Engineer: Which surface does this minibinder cover on its target, a YheC/YheD family protein from Cohnella ginsengisoli?

Analyst: It covers one face of a helix and the exposed edge of a neighboring strand. All structures and outcomes here are computed rather than measured, with each swap judged by a model's score for the interface.

Engineer: The target sequence is: MKQDGRRFDFRVMVQMNPAGQWETTGIIGRLAHPRKIVTNYHAGGTPLPMETLMKTHLEKAGRTSRGYRRELSKLGVDVALVLGKRFPGLKEIGIDVAVDTALKPWILEVNTLPDPYIFLRLPDRGVYRRIRKYAIAYGRFRRGTRASVNSKRGRIGKK

The starting binder, our initial parent sequence, is: DLRIRIRLRLENGDTYDAEIEGDKLYIHGRDSGDDEIRDIINLMRDLASIVVNKSDFEVIVRPIR

Backbone model:
Amino acid sequence: MKQDGRRFDFRVMVQMNPAGQWETTGIIGRLAHPRKIVTNYHAGGTPLPMETLMKTHLEKAGRTSRGYRRELSKLGVDVALVLGKRFPGLKEIGIDVAVDTALKPWILEVNTLPDPYIFLRLPDRGVYRRIRKYAIAYGRFRRGTRASVNSKRGRIGKK
Amino acid sequence: DLRIRIRLRLENGDTYDAEIEGDKLYIHGRDSGDDEIRDIINLMRDLASIVVNKSDFEVIVRPIR
Repeated sequence: MKQDGRRFDFRVMVQMNPAGQWETTGIIGRLAHPRKIVTNYHAGGTPLPMETLMKTHLEKAGRTSRGYRRELSKLGVDVALVLGKRFPGLKEIGIDVAVDTALKPWILEVNTLPDPYIFLRLPDRGVYRRIRKYAIAYGRFRRGTRASVNSKRGRIGKK
Repeated sequence: DLRIRIRLRLENGDTYDAEIEGDKLYIHGRDSGDDEIRDIINLMRDLASIVVNKSDFEVIVRPIR
């Protein structure tokens, strides 16, 4: 899918929430640099809200941004459910999603060690805060800093 | 002609690739024995069916040599 001759895709963050359910916690678009072709993985794209990238495409198709966000969020949870059956300890995934001209989402890549920091680029700072909050709640991997081994406390699960 | 790639990157460094082309699902996997490859086939089939809303792919496995 292209916007003004530039390719774009989405990163969909899916995490186990404190209630023990998979939840899509973030969706962010990446608009490719004008001179670069994104293949399977890409650096240097411009991060943008999903709504910004899809606005004109959804209007042309008579669809709402809220509805499309729900569709991408459901895709994220469905993928997480499939992977969680095979990998019971899995708590997070990152999904790279392409969209075709019929607005249908397609999976490009699924990562089980997603980098959440791109979500700091969203205007809504609550997205990254929620991602971090969930990660703290389920992940000793996130809190398991060996540099702070002396400070292990009951702050686990705090927010 | 639409080719879609599904790459699963695991925490331990293992990578499994599948490609969807029409009604075909290509899977690139390790030569690891029947039970493990069967599990990966089923996983990739389930992932592919999420995106194409069908499950009747012709599955073609290409082991890594």

How do they meet?

Analyst: The binder's first strand runs along the target strand around Val110. Its helix lies against the target helix around Val82 and reaches target Trp106. Each variant is compared with the parent sequence, meaning the best binder so far.

Engineer: What does Leu43Met do in the binder's helix?

Analyst: Predicted binding is essentially unchanged. Leucine rests against target Val82, Leu83 and Arg86, while methionine trades Val82 for Phe87. One flexible or aliphatic hydrophobe seems able to stand in for the other, and the parent sequence keeps leucine.

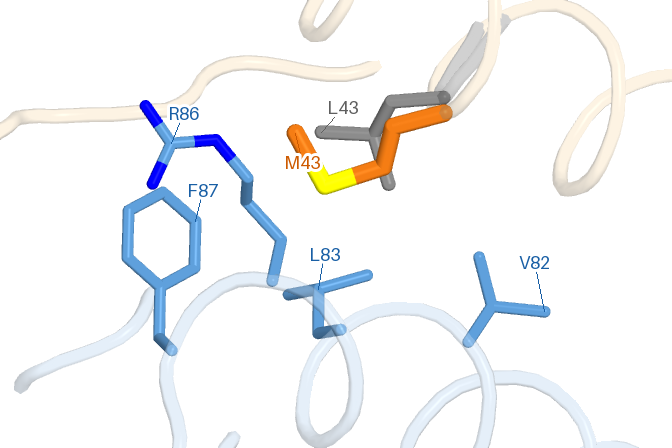
Leu43Met beside target Val82, Leu83, Arg86 and Phe87, with the old side chain gray, the new one orange and target residues blue. Only one of the repeated predictions is pictured each time, with dashes for its possible hydrogen bonds; a bond that most other predictions lack is treated as absent in the text.

Engineer: And Leu43Phe at the same position?

Analyst: That swap is computed to be unfavorable. The binder has no reliable placement, so no new contacts can be described. A rigid aromatic ring may fit poorly where leucine meets the target helix. Leucine stays.

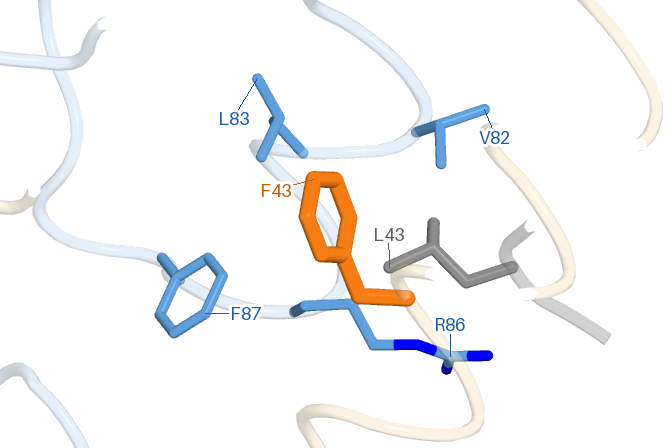
Leu43Phe with target Val82, Leu83, Arg86 and Phe87.

Engineer: How does Ile6Trp fare in the binder's first strand?

Analyst: It is about level by the score. Isoleucine only grazes target Ile107 and Leu108, whereas tryptophan lies against both. However, binder Leu8 loses contact with target Leu83, which may offset the gain. The swap is not kept.

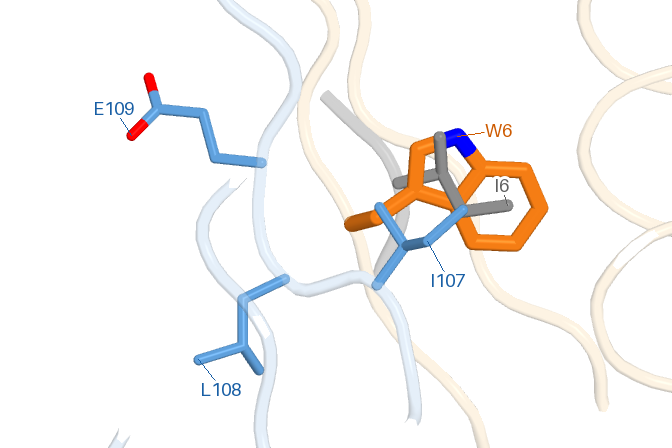
Ile6Trp with target Ile107, Leu108 and Glu109.

Engineer: What about Ile50Arg, in the binder's helix?

Analyst: Predicted affinity decreases. Isoleucine sits against target Asp78 and Val79, and with arginine the binding arrangement becomes uncertain. Despite the nearby acid, a long charged chain is probably a poor cover for the valine. Isoleucine remains.

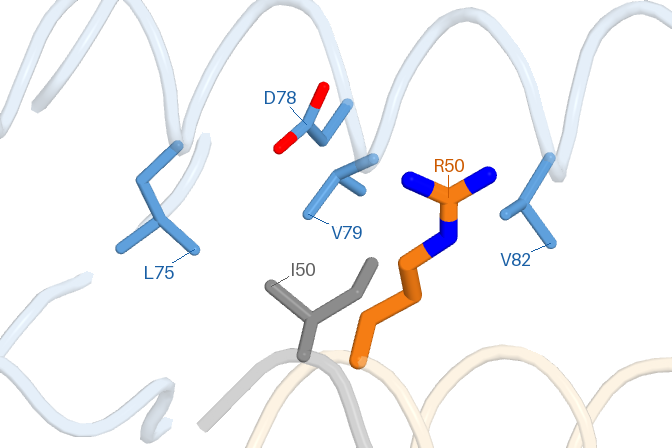
Ile50Arg with target Leu75, Asp78, Val79 and Val82.

Engineer: Suppose Leu2Ile, Arg7Glu, Leu43Met and Ile50Val come together.

Analyst: The variant is inferior by the score and is dropped. The original residues touch target Trp106, Glu109, the helix around Leu83, and Val79, respectively, but the new complex is too uncertain to read. Glu7 could repel target Glu109, although no single swap can be blamed. Leu43Met alone is neutral.

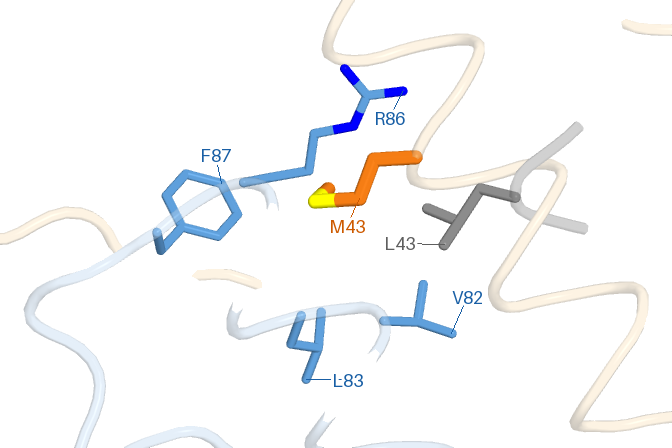
Leu43Met, one of this variant's swaps, with target Val82, Leu83, Arg86 and Phe87.

Engineer: What happens with Leu43Ile?

Analyst: Predicted binding is greatly improved, and this becomes the parent sequence. Isoleucine keeps target Leu83 and Arg86, gives up Val82 and reaches Phe87, while binder Leu8 loses Leu83. Methionine has the same partners without the benefit, so contacts alone don't explain it. Isoleucine's compact shape, branched close to the backbone, may fit this hydrophobic patch more snugly.

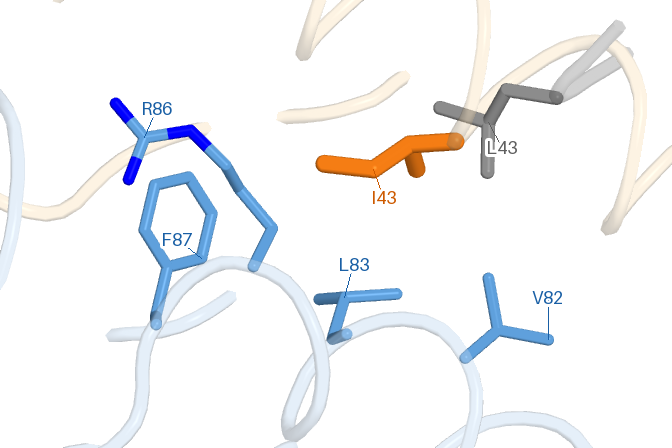
Leu43Ile with target Val82, Leu83, Arg86 and Phe87.

Engineer: How about Val51Leu, farther along the binder's helix?

Analyst: Predicted binding is reduced, so valine stays. Both residues hydrogen-bond through the backbone to target Lys104 and touch Trp106 and Ile107. Elsewhere, the parent sequence's salt bridge between binder Asp39 and target Arg86 disappears. The larger side chain may nudge the helix out of position.

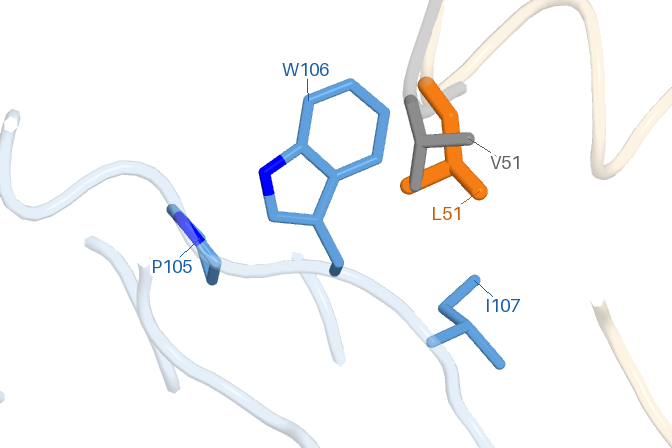
Val51Leu with target Pro105, Trp106 and Ile107.

Engineer: What is the result for Ile6Lys in the binder's strand?

Analyst: It is computed to be strongly unfavorable and is discarded. In the current parent sequence, Ile6 contacts target Ile107, but with lysine the model cannot place the binder with confidence. Since tryptophan is tolerated, charge in a hydrophobic setting is a likelier problem than size.

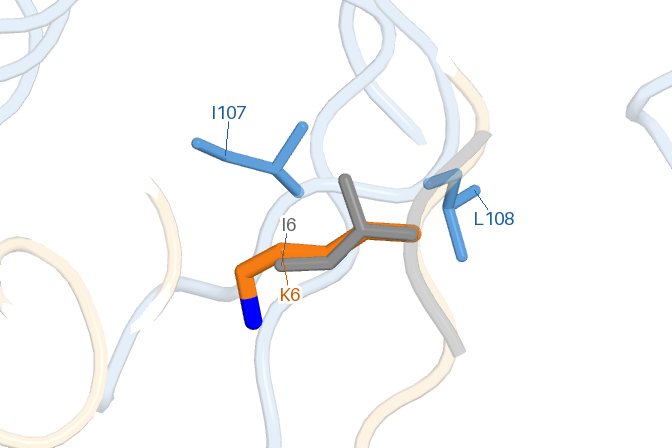
Ile6Lys with target Ile107 and Leu108.

Engineer: And Glu11Tyr, in the loop after that strand?

Analyst: Predicted affinity holds about steady. Tyrosine preserves the backbone hydrogen bond to target Thr112 but loses glutamate's contact with Leu113. A main-chain bond needs no particular side chain, which may explain the tolerance. The parent sequence stands.

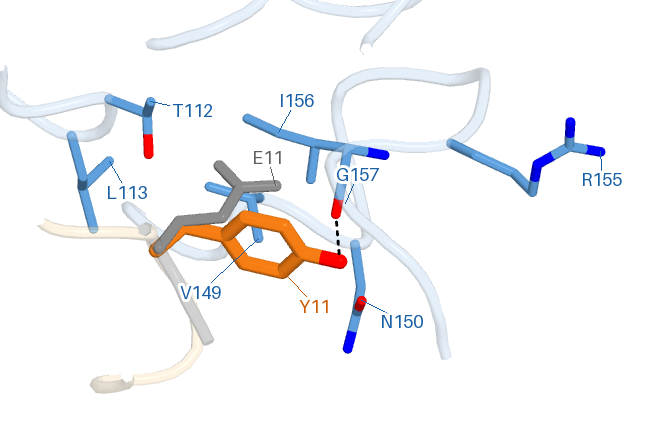
Glu11Tyr with nearby target residues, including Thr112, Leu113 and Asn150.

Engineer: Back in the binder's helix, what does Ile43Thr do?

Analyst: Predicted affinity decreases sharply, and isoleucine is retained. It lies firmly against target Leu83, Arg86 and Phe87, whereas threonine only brushes Val82, Leu83 and Arg86. Threonine branches the same way but is smaller and polar, so the patch appears to need hydrophobic bulk as well as shape.

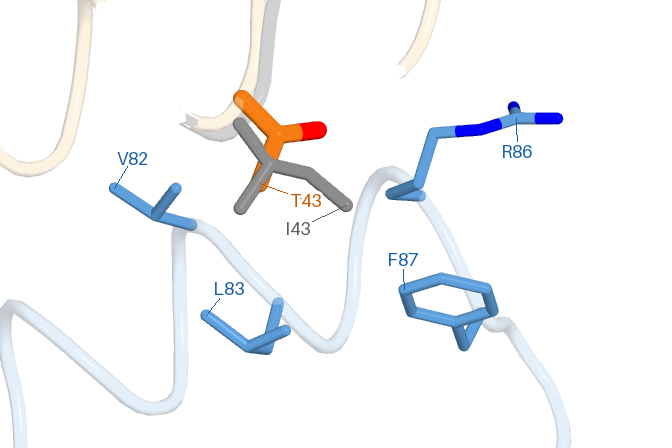
Ile43Thr with target Val82, Leu83, Arg86 and Phe87.

Engineer: Take Arg9Val, Asp39Ala, Ile43Met and Leu47Met as a group.

Analyst: The group is far inferior by the score and is not carried forward. Val9 keeps its backbone bonds to target Val110 and Thr112, but arginine's salt bridge to Glu109 and contact with Asn111 vanish. Ala39 still touches target Arg86, without the salt bridge. Met43 adds target Val82, while Met47 loses it. Both the lost charge pairs and the removal of Ile43 could contribute.

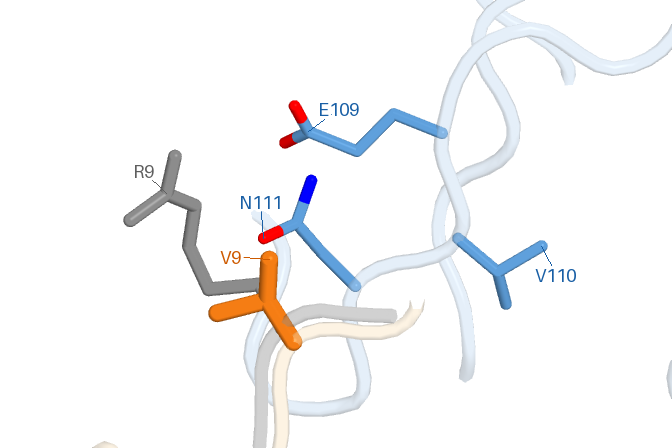
Arg9Val, one of this variant's swaps, with target Glu109, Val110 and Asn111.

Engineer: What comes of Ile4Tyr in the binder's first strand?

Analyst: It is computed to be favorable and joins the parent sequence. Isoleucine contacts only target Trp106. Tyrosine keeps that contact, reaches Ile107 and hydrogen-bonds to its backbone, and binder Ile50 now touches Ile107 too. The ring likely covers hydrophobic surface while the hydroxyl satisfies an exposed main-chain group.

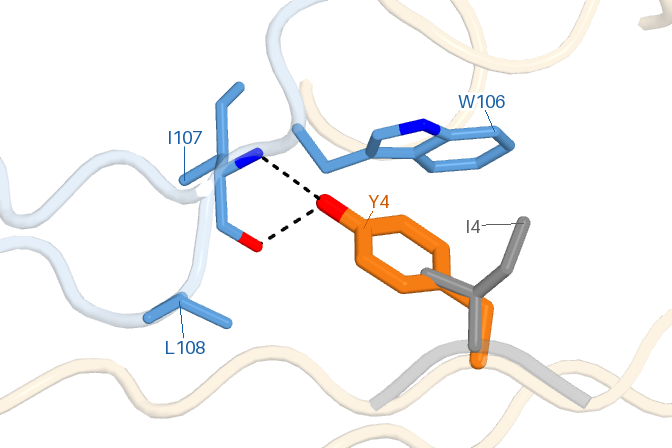
Ile4Tyr with target Trp106, Ile107 and Leu108.

Engineer: What about Glu11Ala, Asn12Ser, Leu25Met and Asn42Gln together?

Analyst: Predicted affinity increases, and all four enter the parent sequence. Ala11 keeps the backbone bond to target Thr112 and the contact with Leu113, but loses the hydrogen bond glutamate makes to Asn150 in the preceding parent sequence. Ser12 gives up a faint touch on Asn150. Position 25, in the binder's third strand, has no stable target contact either way, and Gln42 meets target Arg86 as asparagine does.

Elsewhere, binder Asp39 gains packing against Arg86, while Leu47 loses target Leu83. These shifts don't clearly explain the gain, and no single swap can take the credit.

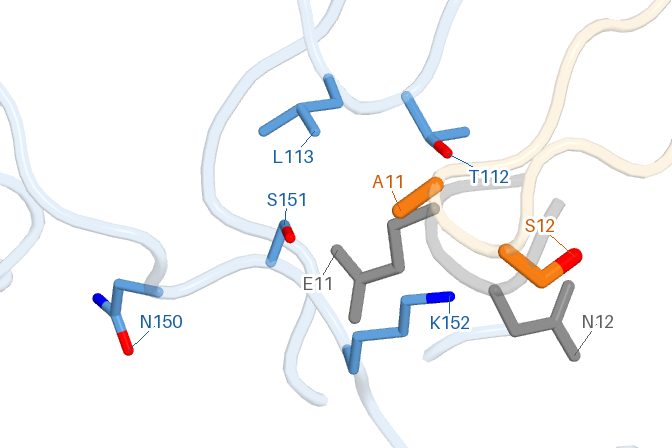
Glu11Ala and Asn12Ser with target Thr112, Leu113, Asn150, Ser151 and Lys152.

Engineer: How do Arg7Leu, Leu8Phe, Leu10Phe and Ala11Phe fare along the binder's strand and loop?

Analyst: Predicted binding is reduced, so none is kept. Leu7 retains arginine's backbone bonds to target Leu108 and Val110 and still touches Glu109. Phe8 adds target Leu83 and Thr112 to Val110, and Phe10 stays on Phe87. Phe11 exchanges target Leu113 for Leu90, Thr112 and Asn150, while binder Arg9 gains a hydrogen bond to Thr112. More contact does not help here, perhaps because the rings crowd one another or a positive charge near Glu109 is gone.

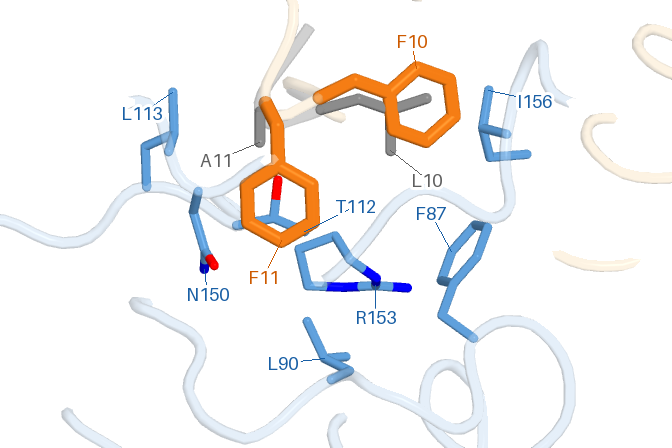
Ala11Phe and Leu10Phe with nearby target residues, including Phe87, Leu90, Thr112, Leu113 and Asn150.

Engineer: What does Asp46Glu do in the binder's helix?

Analyst: Predicted binding is much the same. Both acids touch target Val82, and the longer glutamate also forms a salt bridge with Lys85. Such a pair may be worth little if water competes for both charges. Aspartate stays.

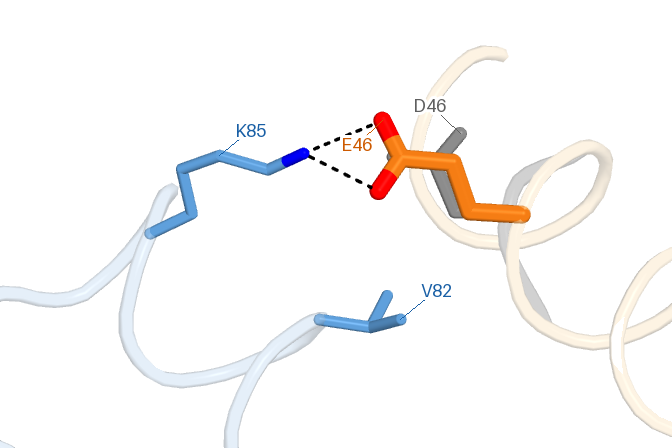
Asp46Glu with target Val82 and Lys85.

Engineer: Consider Tyr4Gln, Arg7Lys, Glu36Asp and Ile43Glu in combination.

Analyst: The combination is computed to be highly unfavorable and is set aside. No dependable complex emerges. It removes the tyrosine on target Trp106 and Ile107 and puts a charge where isoleucine meets Leu83 and Phe87. Those seem likelier causes than the conservative swaps at Arg7, beside target Glu109, and Glu36, which has no lasting target contact, but the effects cannot be separated.

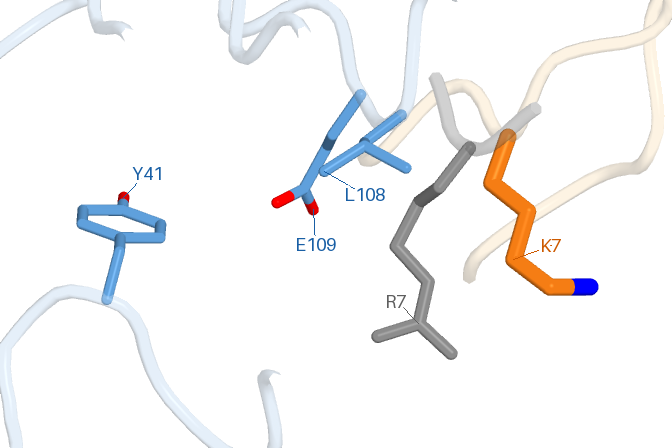
Arg7Lys, one of this variant's swaps, with target Tyr41, Leu108 and Glu109.

Engineer: And Phe57Tyr, in a binder loop?

Analyst: The score barely moves. Neither ring is in regular contact with the target, so the added hydroxyl has no evident partner there. Binder Leu47 regains target Leu83 without a clear benefit, and phenylalanine remains.

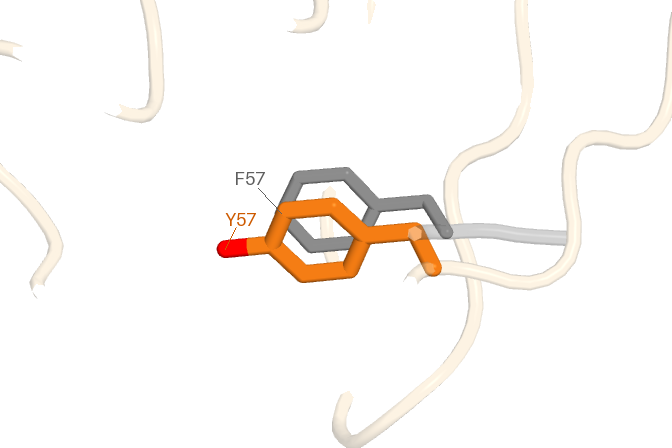
Phe57Tyr, with no target residue close enough to be drawn.

Engineer: What about Arg5Leu in the binder's first strand?

Analyst: Predicted affinity is effectively unchanged, and arginine stays. Either side chain only skims target Ile107 and Leu108, so its chemistry probably matters little to the interface.

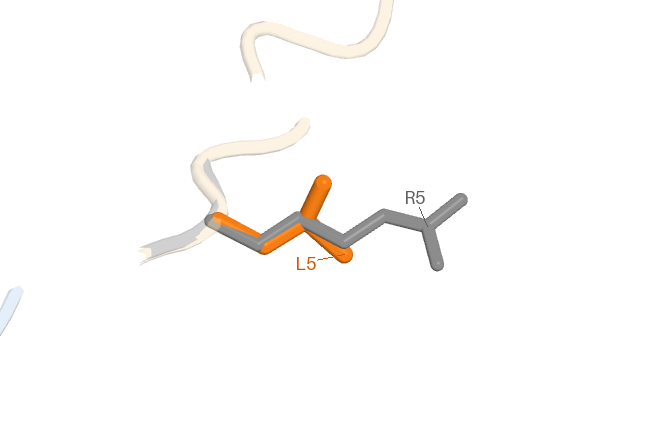
Arg5Leu, with no target residue near enough to appear.

Engineer: Which design is best overall?

Analyst: The one carrying Ile4Tyr, Glu11Ala, Asn12Ser, Leu25Met, Asn42Gln and Leu43Ile. It is far superior to the start by the score, and its interface is predicted with confidence.

Its sequence is: DLRYRIRLRLASGDTYDAEIEGDKMYIHGRDSGDDEIRDIIQIMRDLASIVVNKSDFEVIVRPIR

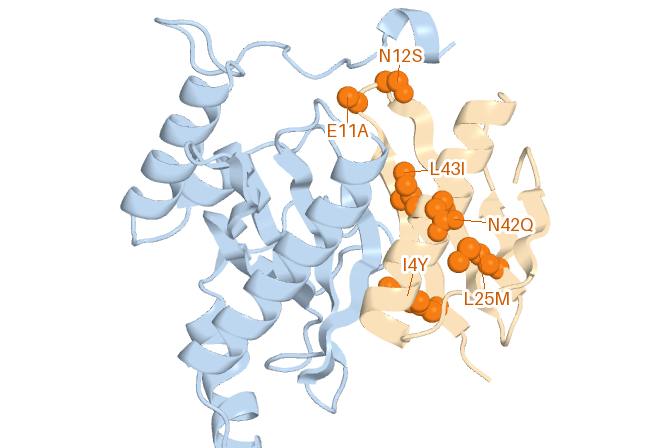
The whole final complex, with the target pale blue, the binder pale orange and side chains that differ from the start as orange spheres.

Engineer: So what does this target want from a binder?

Analyst: The predictions favor a strand paired with the target's strand edge, beside a closely fitted hydrophobic helix face. On the binder's helix, they favor isoleucine at 43 against target Leu83, Arg86 and Phe87, isoleucine over arginine at 50, and valine over leucine at 51. On the strand, they favor tyrosine at 4, which covers target Trp106 and bonds to the Ile107 backbone, and a hydrophobic residue at 6.

Binder positions 7, 9 and 11 supply backbone bonds to target Leu108, Val110 and Thr112. The salt bridges from binder Arg9 to Glu109 and from Asp39 to Arg86 look worth keeping, though neither residue is swapped alone.

The predictions argue against charge at binder positions 6 and 50, a small polar or aromatic residue at 43, and loading positions 7, 8, 10 and 11 with large hydrophobes all at once. Extra contacts count for little unless the side chain fits its place.